Side-chain replacements in a minibinder against a microsporidian Brix domain protein

Target, a Brix domain-containing protein from Microsporidia: MGFSNKLVITAKKPGKRTRQICMHIRRMLEPNVTAKLRDRNTTVKSYLDVADALELSHFVLVDARDIKIGTRPKGPTYVFNVVDYNPKYVKVGNEYYEEDPCITFTGESELKELFLSLSSRPKTFKRNLHFYFDGDLIHVRHYAILTKEEEDIKVGFHEIGPRITMRLVKKMDGFFS

Starting binder, 70 residues: MKKLEEAKEEISEKYDPNDLDDIHELFNMAMDILFKKNDEDSLNLAYWILKLVEKHRLEIEREEEEEEEQ

Predicted complex (target, then binder):
């Protein structure tokens, strides 16, 4: 079964910064993303019984220091420490979020397969999520792609933000275990 | 510009812009270039690749918009 929806939630009692990062990750992964459900706690365990019904391919858990991404059903789970966060962002129209972002990379990493799996390969390129592998650091950038067809096709990029820099600190073989 | 035109030719022969996997690889190539380089030839190549990708996607969108019934 080719699931493509992602659960993106915070850990318990999130601070303002944690809530903002979580919201931005949801926007980066829209439209195939699910936020916290009203009848559920903010724990991985509380969502296991509905994961198939929600077609969840990944759980993303955001806490004060880390972003954890687990691949269903058996793992692996990657833990990334947020090293730097620049909250500057801009709002773009909802039409930019009708398809998944196109995932692109600079550099080499075993993590390419994980990050590619977060998108269902959109037919149109409205947004781009770029991962720059800079040694141990991973710089995450988010762009809107503007295409105008006049006499010729013109393509431009507008950075949506925010800017997140993170570092892989742990790989668990299981799903959050 | 000879080096740029040779690169365009190689890309046109190796990649099928109607193949979704190739389109994603082309897009990655362009973004990688844009993230790493600032020279005129590299920028021209990157934007040429992006135009090729977007031209085909715009044609697909136009065809889908012209459908009237299920």
């Amino acid at each position: 079964m080719g699931f493509s929806n992602k659960l993106v939630i915070t850990a318990k009692k999130p601070g303002k910064r944690t809530r903002q990062i979580c919201m931005h990750i949801r926007r980066m992964l829209e439209p195939n993303v699910t936020a916290k459900l009203r009848d559920r706690n903010t724990t991985v365990k509380s969502y296991l019984d509905v994961a198939d019904a929600l077609e969840l391919s990944h759980f993303v858990l955001v806490d004060a220091r880390d972003i954890k991404i687990g691949t269903r059903p058996k793992g692996p789970t990657y833990v990334f420490n947020v090293v730097d966060y620049n909250p500057k962002y801009v709002k773009v129209g909802n039409e930019y979020y009708e398809e998944d972002p196109c995932i692109t990379f600079t550099g080499e990493s075993e993590l390419k397969e994980l990050f590619l799996s977060l998108s269902s390969r959109p037919k149109t390129f409205k947004r781009n999520l770029h991962f720059y592998f800079d040694g141990d650091l991973i710089h995450v950038r988010h762009y809107a792609i503007l295409t105008k067809e006049e006499e010729d096709i013109k393509v431009g990029f507008h950075e949506i933000g925010p800017r997140i820099t993170m570092r892989l600190v742990k790989k668990m073989d299981g799903f959050f275990s | 510009m000879k080096k740029l035109e040779e690169a365009k030719e190689e890309i046109s022969e190796k990649y099928d812009p109607n193949d979704l996997d190739d389109i994603h690889e082309l897009f990655n190539m362009a973004m990688d270039i844009l993230f790493k380089k600032n020279d005129e030839d590299s920028l021209n190549l990157a934007y040429w690749i992006l135009k090729l990708v977007e031209k085909h996607r715009l044609e697909i969108e136009r065809e889908e918009e012209e459908e009237e019934e299920q």

The site was a sheet surface including target T104, I145, V155 and F157, bordered by the R121–K126 loop. Binder helices 2 and 3 lay across it. Below, residues numbered above 100 are the target's, and the rest are the binder's. All structures and binding outcomes came from prediction, not measurement.

1. The first step combined F35Y, L50F, E54L and K55F. F35 had touched H130 and Y132, L50 had met V155 and F157, E54 had hydrogen-bonded to T147, and K55 had rested on I153. The variant scored about level with the start, which remained the running best. Y35 gained a hydrogen bond to Y143 while L54 lost the one to T147, so gains and losses may have cancelled.

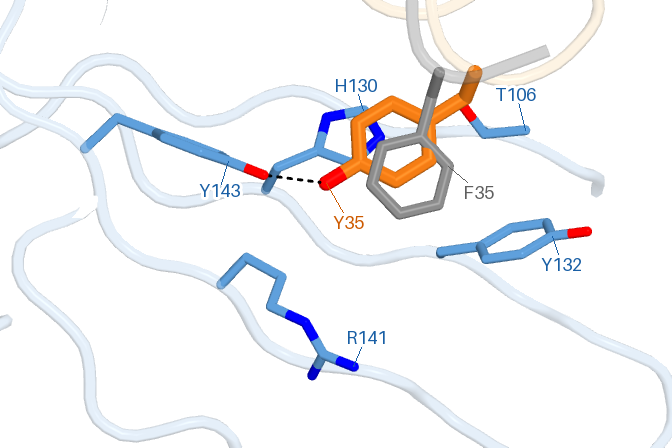
F35Y near target T106, H130, Y132 and Y143, with the old side chain gray, the new one orange and target residues blue. Here and below, any dashes link polar atoms that lie close in one sampled model; the text follows the consensus of the predictions, so the two can differ.

2. L20Y replaced a helix 2 leucine that only grazed R121 and P122. This design was predicted to bind far more tightly and became the running best. Y20 lay against R121 and F125 and hydrogen-bonded to the P122 backbone, while H24 moved its hydrogen bond from P122 to the I103 backbone. A ring with a polar tip probably suited a loop offering both packing surface and exposed backbone.

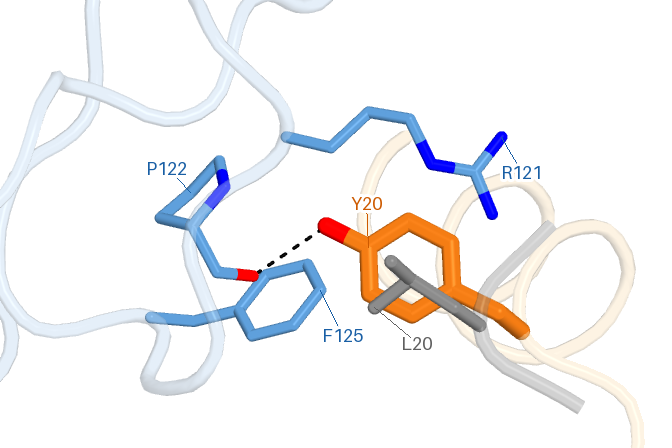
L20Y with target R121, P122 and F125.

3. Next came D21Y, N28H, E54A and R57W. D21 had formed a salt bridge with R121, N28 had hydrogen-bonded to the F105 backbone, E54 had touched T147, and R57 had skimmed the loop. The calculation strongly disfavored the set. W57 spread over the loop, I145 and T147, but the R121 salt bridge, the H24–I103 bond and D32's packing against T106 disappeared. Those losses may have outweighed the added surface.

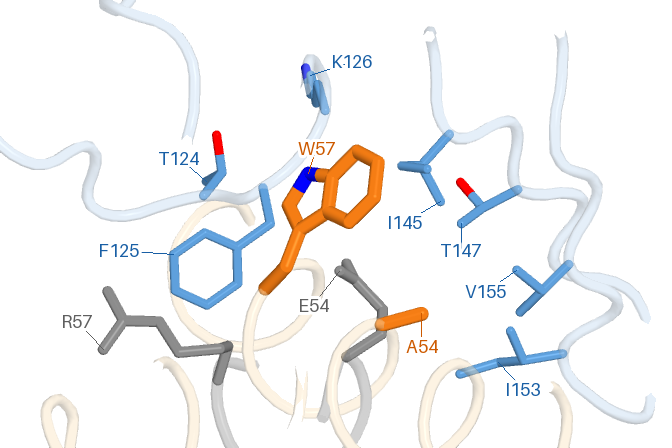
R57W and E54A with target T124, F125, K126, I145 and T147.

4. Y47F removed the hydroxyl from a helix 3 ring lying on V155 and F157. Predicted binding hardly changed, and the replacement was not kept. F47 held those contacts and added G156, suggesting that the hydroxyl contributed little.

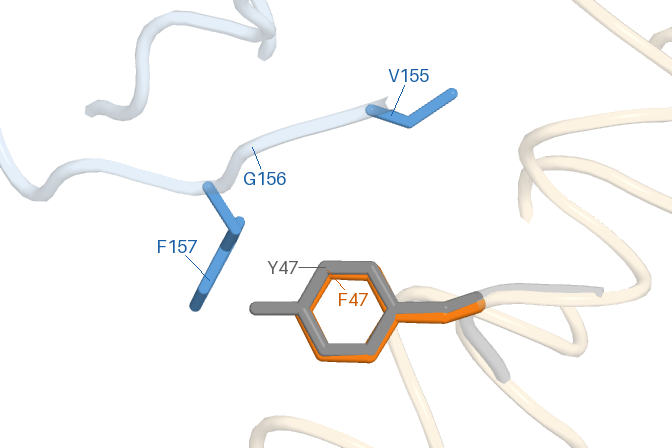
Y47F beside target V155, G156 and F157.

5. Y20I, H24F, E61D and E64R changed the residues bonded to the P122 and I103 backbones, plus two glutamates at the loop's fringe. The result scored below the running best. F24 contacted C102 and the loop, but I20 scarcely reached R121 and both backbone bonds were gone. Nonpolar contact apparently did not make up for them.

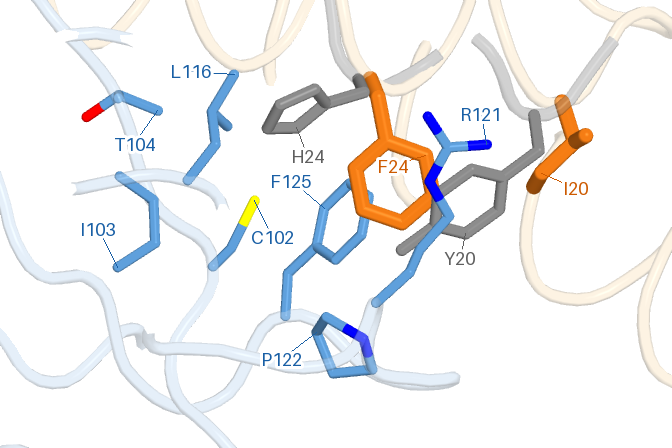
H24F and Y20I with target C102, I103, R121, P122 and F125.

6. This step made N18S, H24V, Y47F and E54Q. N18 had lacked a stable contact, H24 had engaged C102 and I103, Y47 had covered V155 and F157, and E54 had touched T147. The calculation showed no clear preference, so the running best stood. Q54 hydrogen-bonded to T147 and the F125 backbone, a gain perhaps offset by valine's inability to keep the I103 bond.

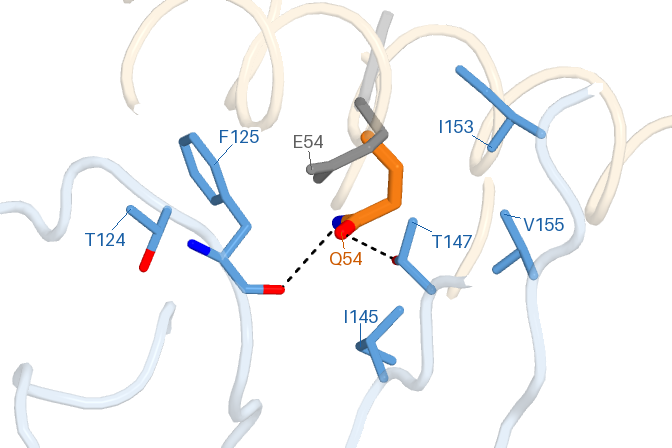
E54Q among target F125, I145, T147 and V155.

7. Y20M and M31L replaced the tyrosine on the loop and a methionine touching T104, N128, Y143 and F157. The variant was expected to be a much weaker binder. It could not be placed reliably on the target, so contacts could not explain the result or separate the two replacements.

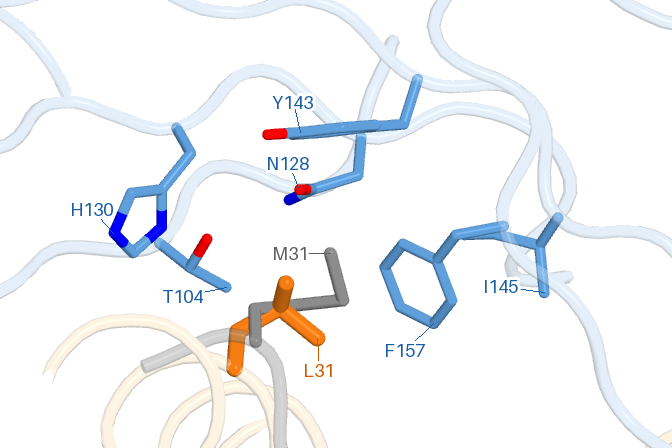
M31L with target T104, N128, Y143 and F157.

8. E69N altered a residue near the end of helix 3 with no lasting target contact. It scored about the same as the running best and was dropped. N69 also stayed off the target, probably too distant to matter.

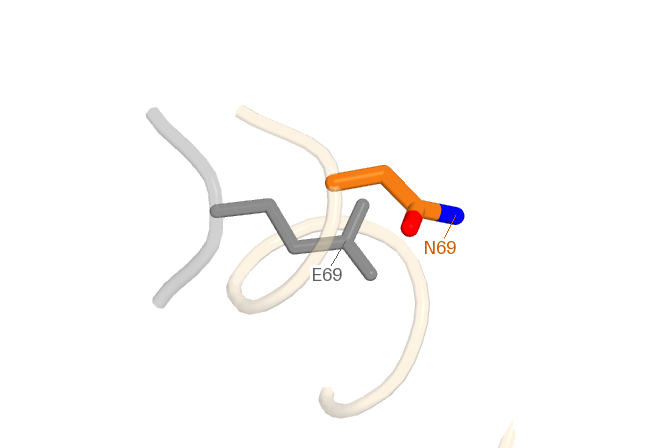
E69N, with the old binder overlaid on the new pose and no target residue near enough to draw.

9. N28Q lengthened a helix 2 amide that touched T104 and hydrogen-bonded to the F105 backbone. The design was predicted to bind far more weakly. Q28 kept the bond, but H24 lost contact with C102 and D32 lost its packing against T106. The extra methylene may have nudged helix 2 off its seat.

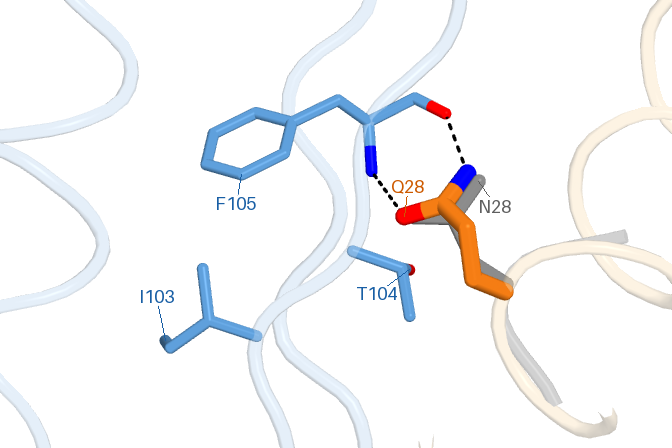
N28Q against target I103, T104 and F105.

10. Y47F and E54Q were paired, changing the ring on V155 and F157 and the glutamate on T147. The pair scored above the running best and was carried forward. F47 met G156 and F157, while Q54 hydrogen-bonded to T147 and lay against I145 and V155. Since Y47F alone had been neutral, Q54 probably made the difference, at least alongside F47. An uncharged amide should tolerate these nonpolar neighbors better than a carboxylate.

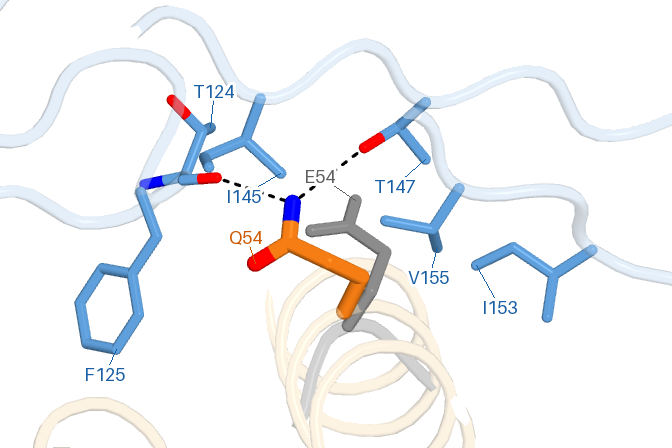
E54Q with target I145, T147, I153 and V155.

11. N28Q was applied to the updated running best, where N28 still met T104 and the F105 backbone. It was heavily disfavored by the calculation. Q28 retained its hydrogen bond, but the H24–I103 bond and the M31–Y143 and D32–T106 packing were lost, again suggesting a shifted helix.

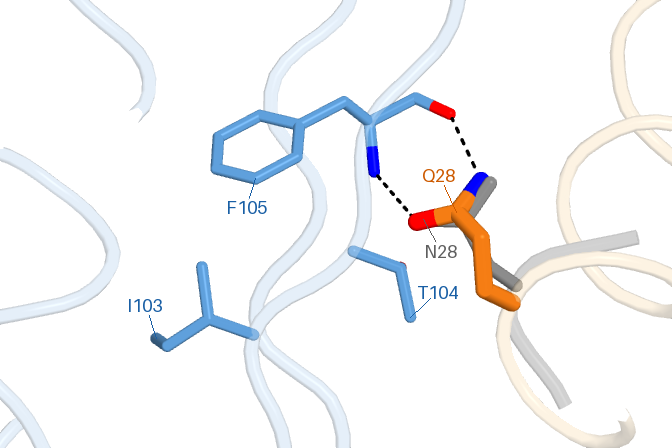
N28Q beside target I103, T104 and F105.

12. Y20I, L34A, L50N and E61A came together. Y20 had gripped the loop, L34 had touched F157, L50 had touched V155, and E61 had brushed T124. A weaker binder was expected. I20 kept only F125, and the hydrogen bonds to P122, I103 and T147 vanished. Losing the tyrosine plausibly contributed, though it was not tested alone.

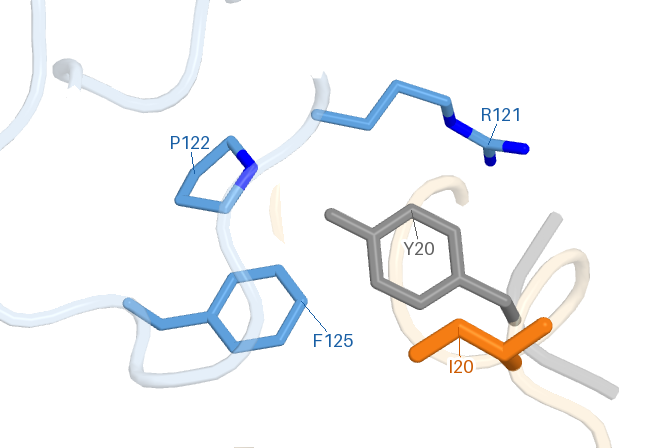
Y20I with target R121, P122 and F125.

13. N28Q, at the F105 backbone contact, was joined by L43I, at a helix 3 position clear of the target. The combination scored below the running best. I43 made no stable contact, and although F35 reached R141 and Y143, the losses of step 11 recurred, pointing toward Q28.

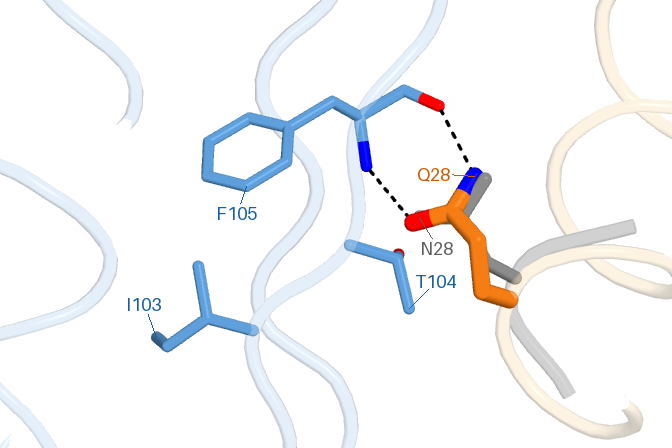
N28Q near target I103, T104 and F105.

14. N28Q was then paired with I60V. N28 had sat against T104 and F105, whereas I60 had no regular partner. Predicted binding was much weaker. V60 merely grazed K123, and D32 again lost its packing against T106, consistent with N28Q alone.

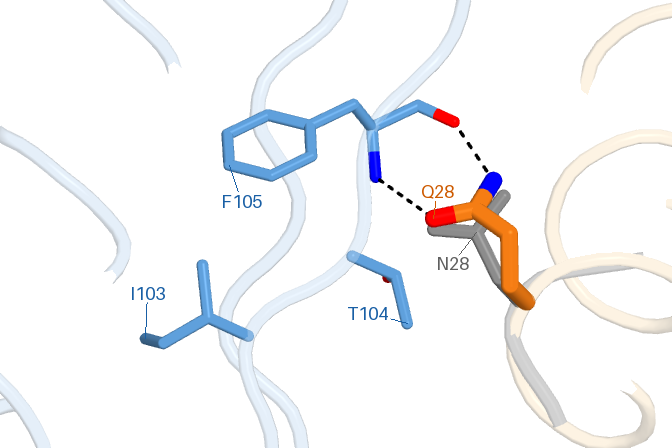
N28Q and the target strand from I103 to F105.

15. I23V and N28Q shortened a side chain on F125 and lengthened the one bonded to F105. The design scored far below the running best. V23 still touched F125, but the D32–T106 packing, F47–G156 contact and R62–E149 salt bridge were lost. Q28 was the likelier cause, given its behavior alone.

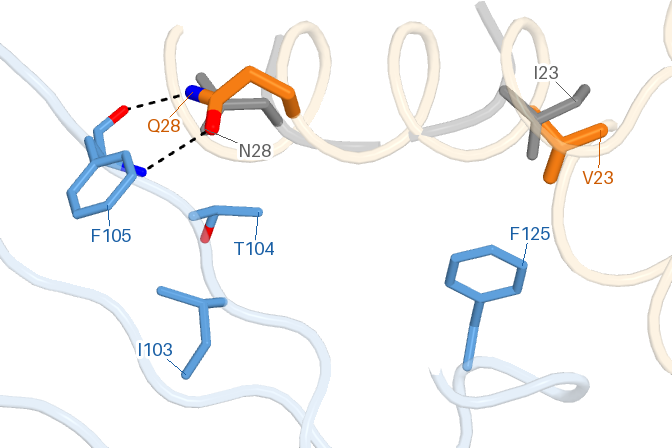
N28Q and I23V with target I103, T104, F105 and F125.

16. This step introduced D32F, L34F, R57Y and E61S. D32 had hydrogen-bonded to T106, L34 had touched F157, and R57 and E61 had skirted the loop. The calculation strongly disfavored it. F32 lay on T106 without the hydrogen bond, F34 stayed on F157, and Y57 met T124 and K126. The lost bond or the added bulk could have been responsible.

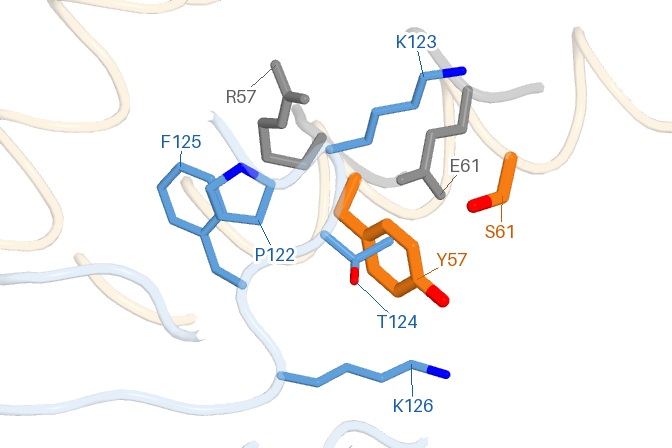
R57Y and E61S along target P122 through K126.

17. F27M, M31T, F35M and N44E were combined. F27 and M31 had covered the sheet around T104, N128 and I145, F35 had touched H130 and Y132, and N44 had no stable contact. The design was predicted to bind more tightly and became the running best. M27 kept most of the ring's contacts, T31 hydrogen-bonded to T104, M35 extended to Y143 and F157, and E44 stayed off the target. Flexible methionines and a small polar residue may have fitted the sheet better, but no replacement was isolated.

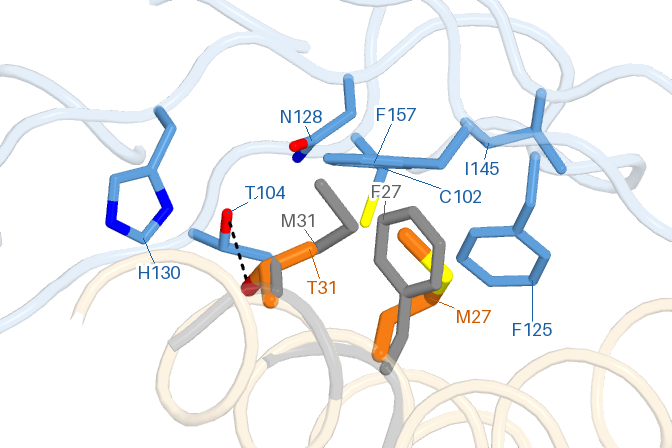
F27M and M31T with target C102, T104, F125, N128, I145 and F157.

The overall best carried L20Y, F27M, M31T, F35M, N44E, Y47F and E54Q, and was predicted to bind far more tightly than the start, with a confidently modelled interface.

Final binder: MKKLEEAKEEISEKYDPNDYDDIHELMNMATDILMKKNDEDSLELAFWILKLVQKHRLEIEREEEEEEEQ

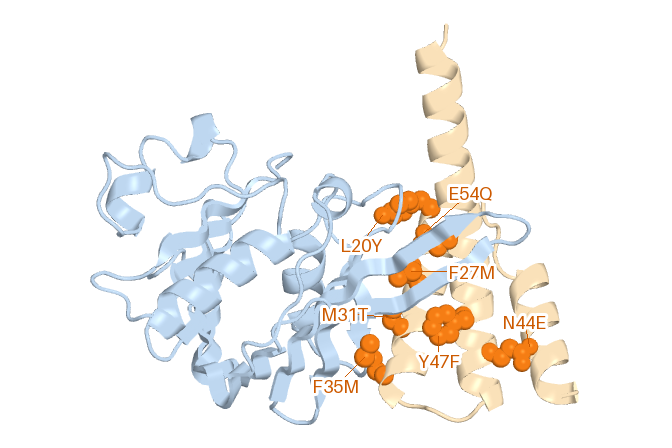
The final complex, with the target pale blue, the binder pale orange and side chains that differ from the start as orange spheres.

On binder helix 2, the predictions favored well-placed hydrogen bonds to the target backbone: tyrosine at 20 for P122, histidine at 24 for I103 and asparagine at 28 for F105. Single replacements supported Y20 and N28 most directly. Around them, the favored design had small polar residues at 31 and 32 for T104 and T106, an acid at 21 for R121, and flexible nonpolar chains at 27 and 35. On helix 3, it had an aromatic ring at 47 and leucine at 50 over V155 and F157, with a neutral amide at 54 beside T147.

The clearest thing to avoid was lengthening N28, which the calculation disfavored even when its hydrogen bond survived. It also disfavored every set that removed Y20, and those that put aromatics at 57 while giving up the polar contact at 21 or 32.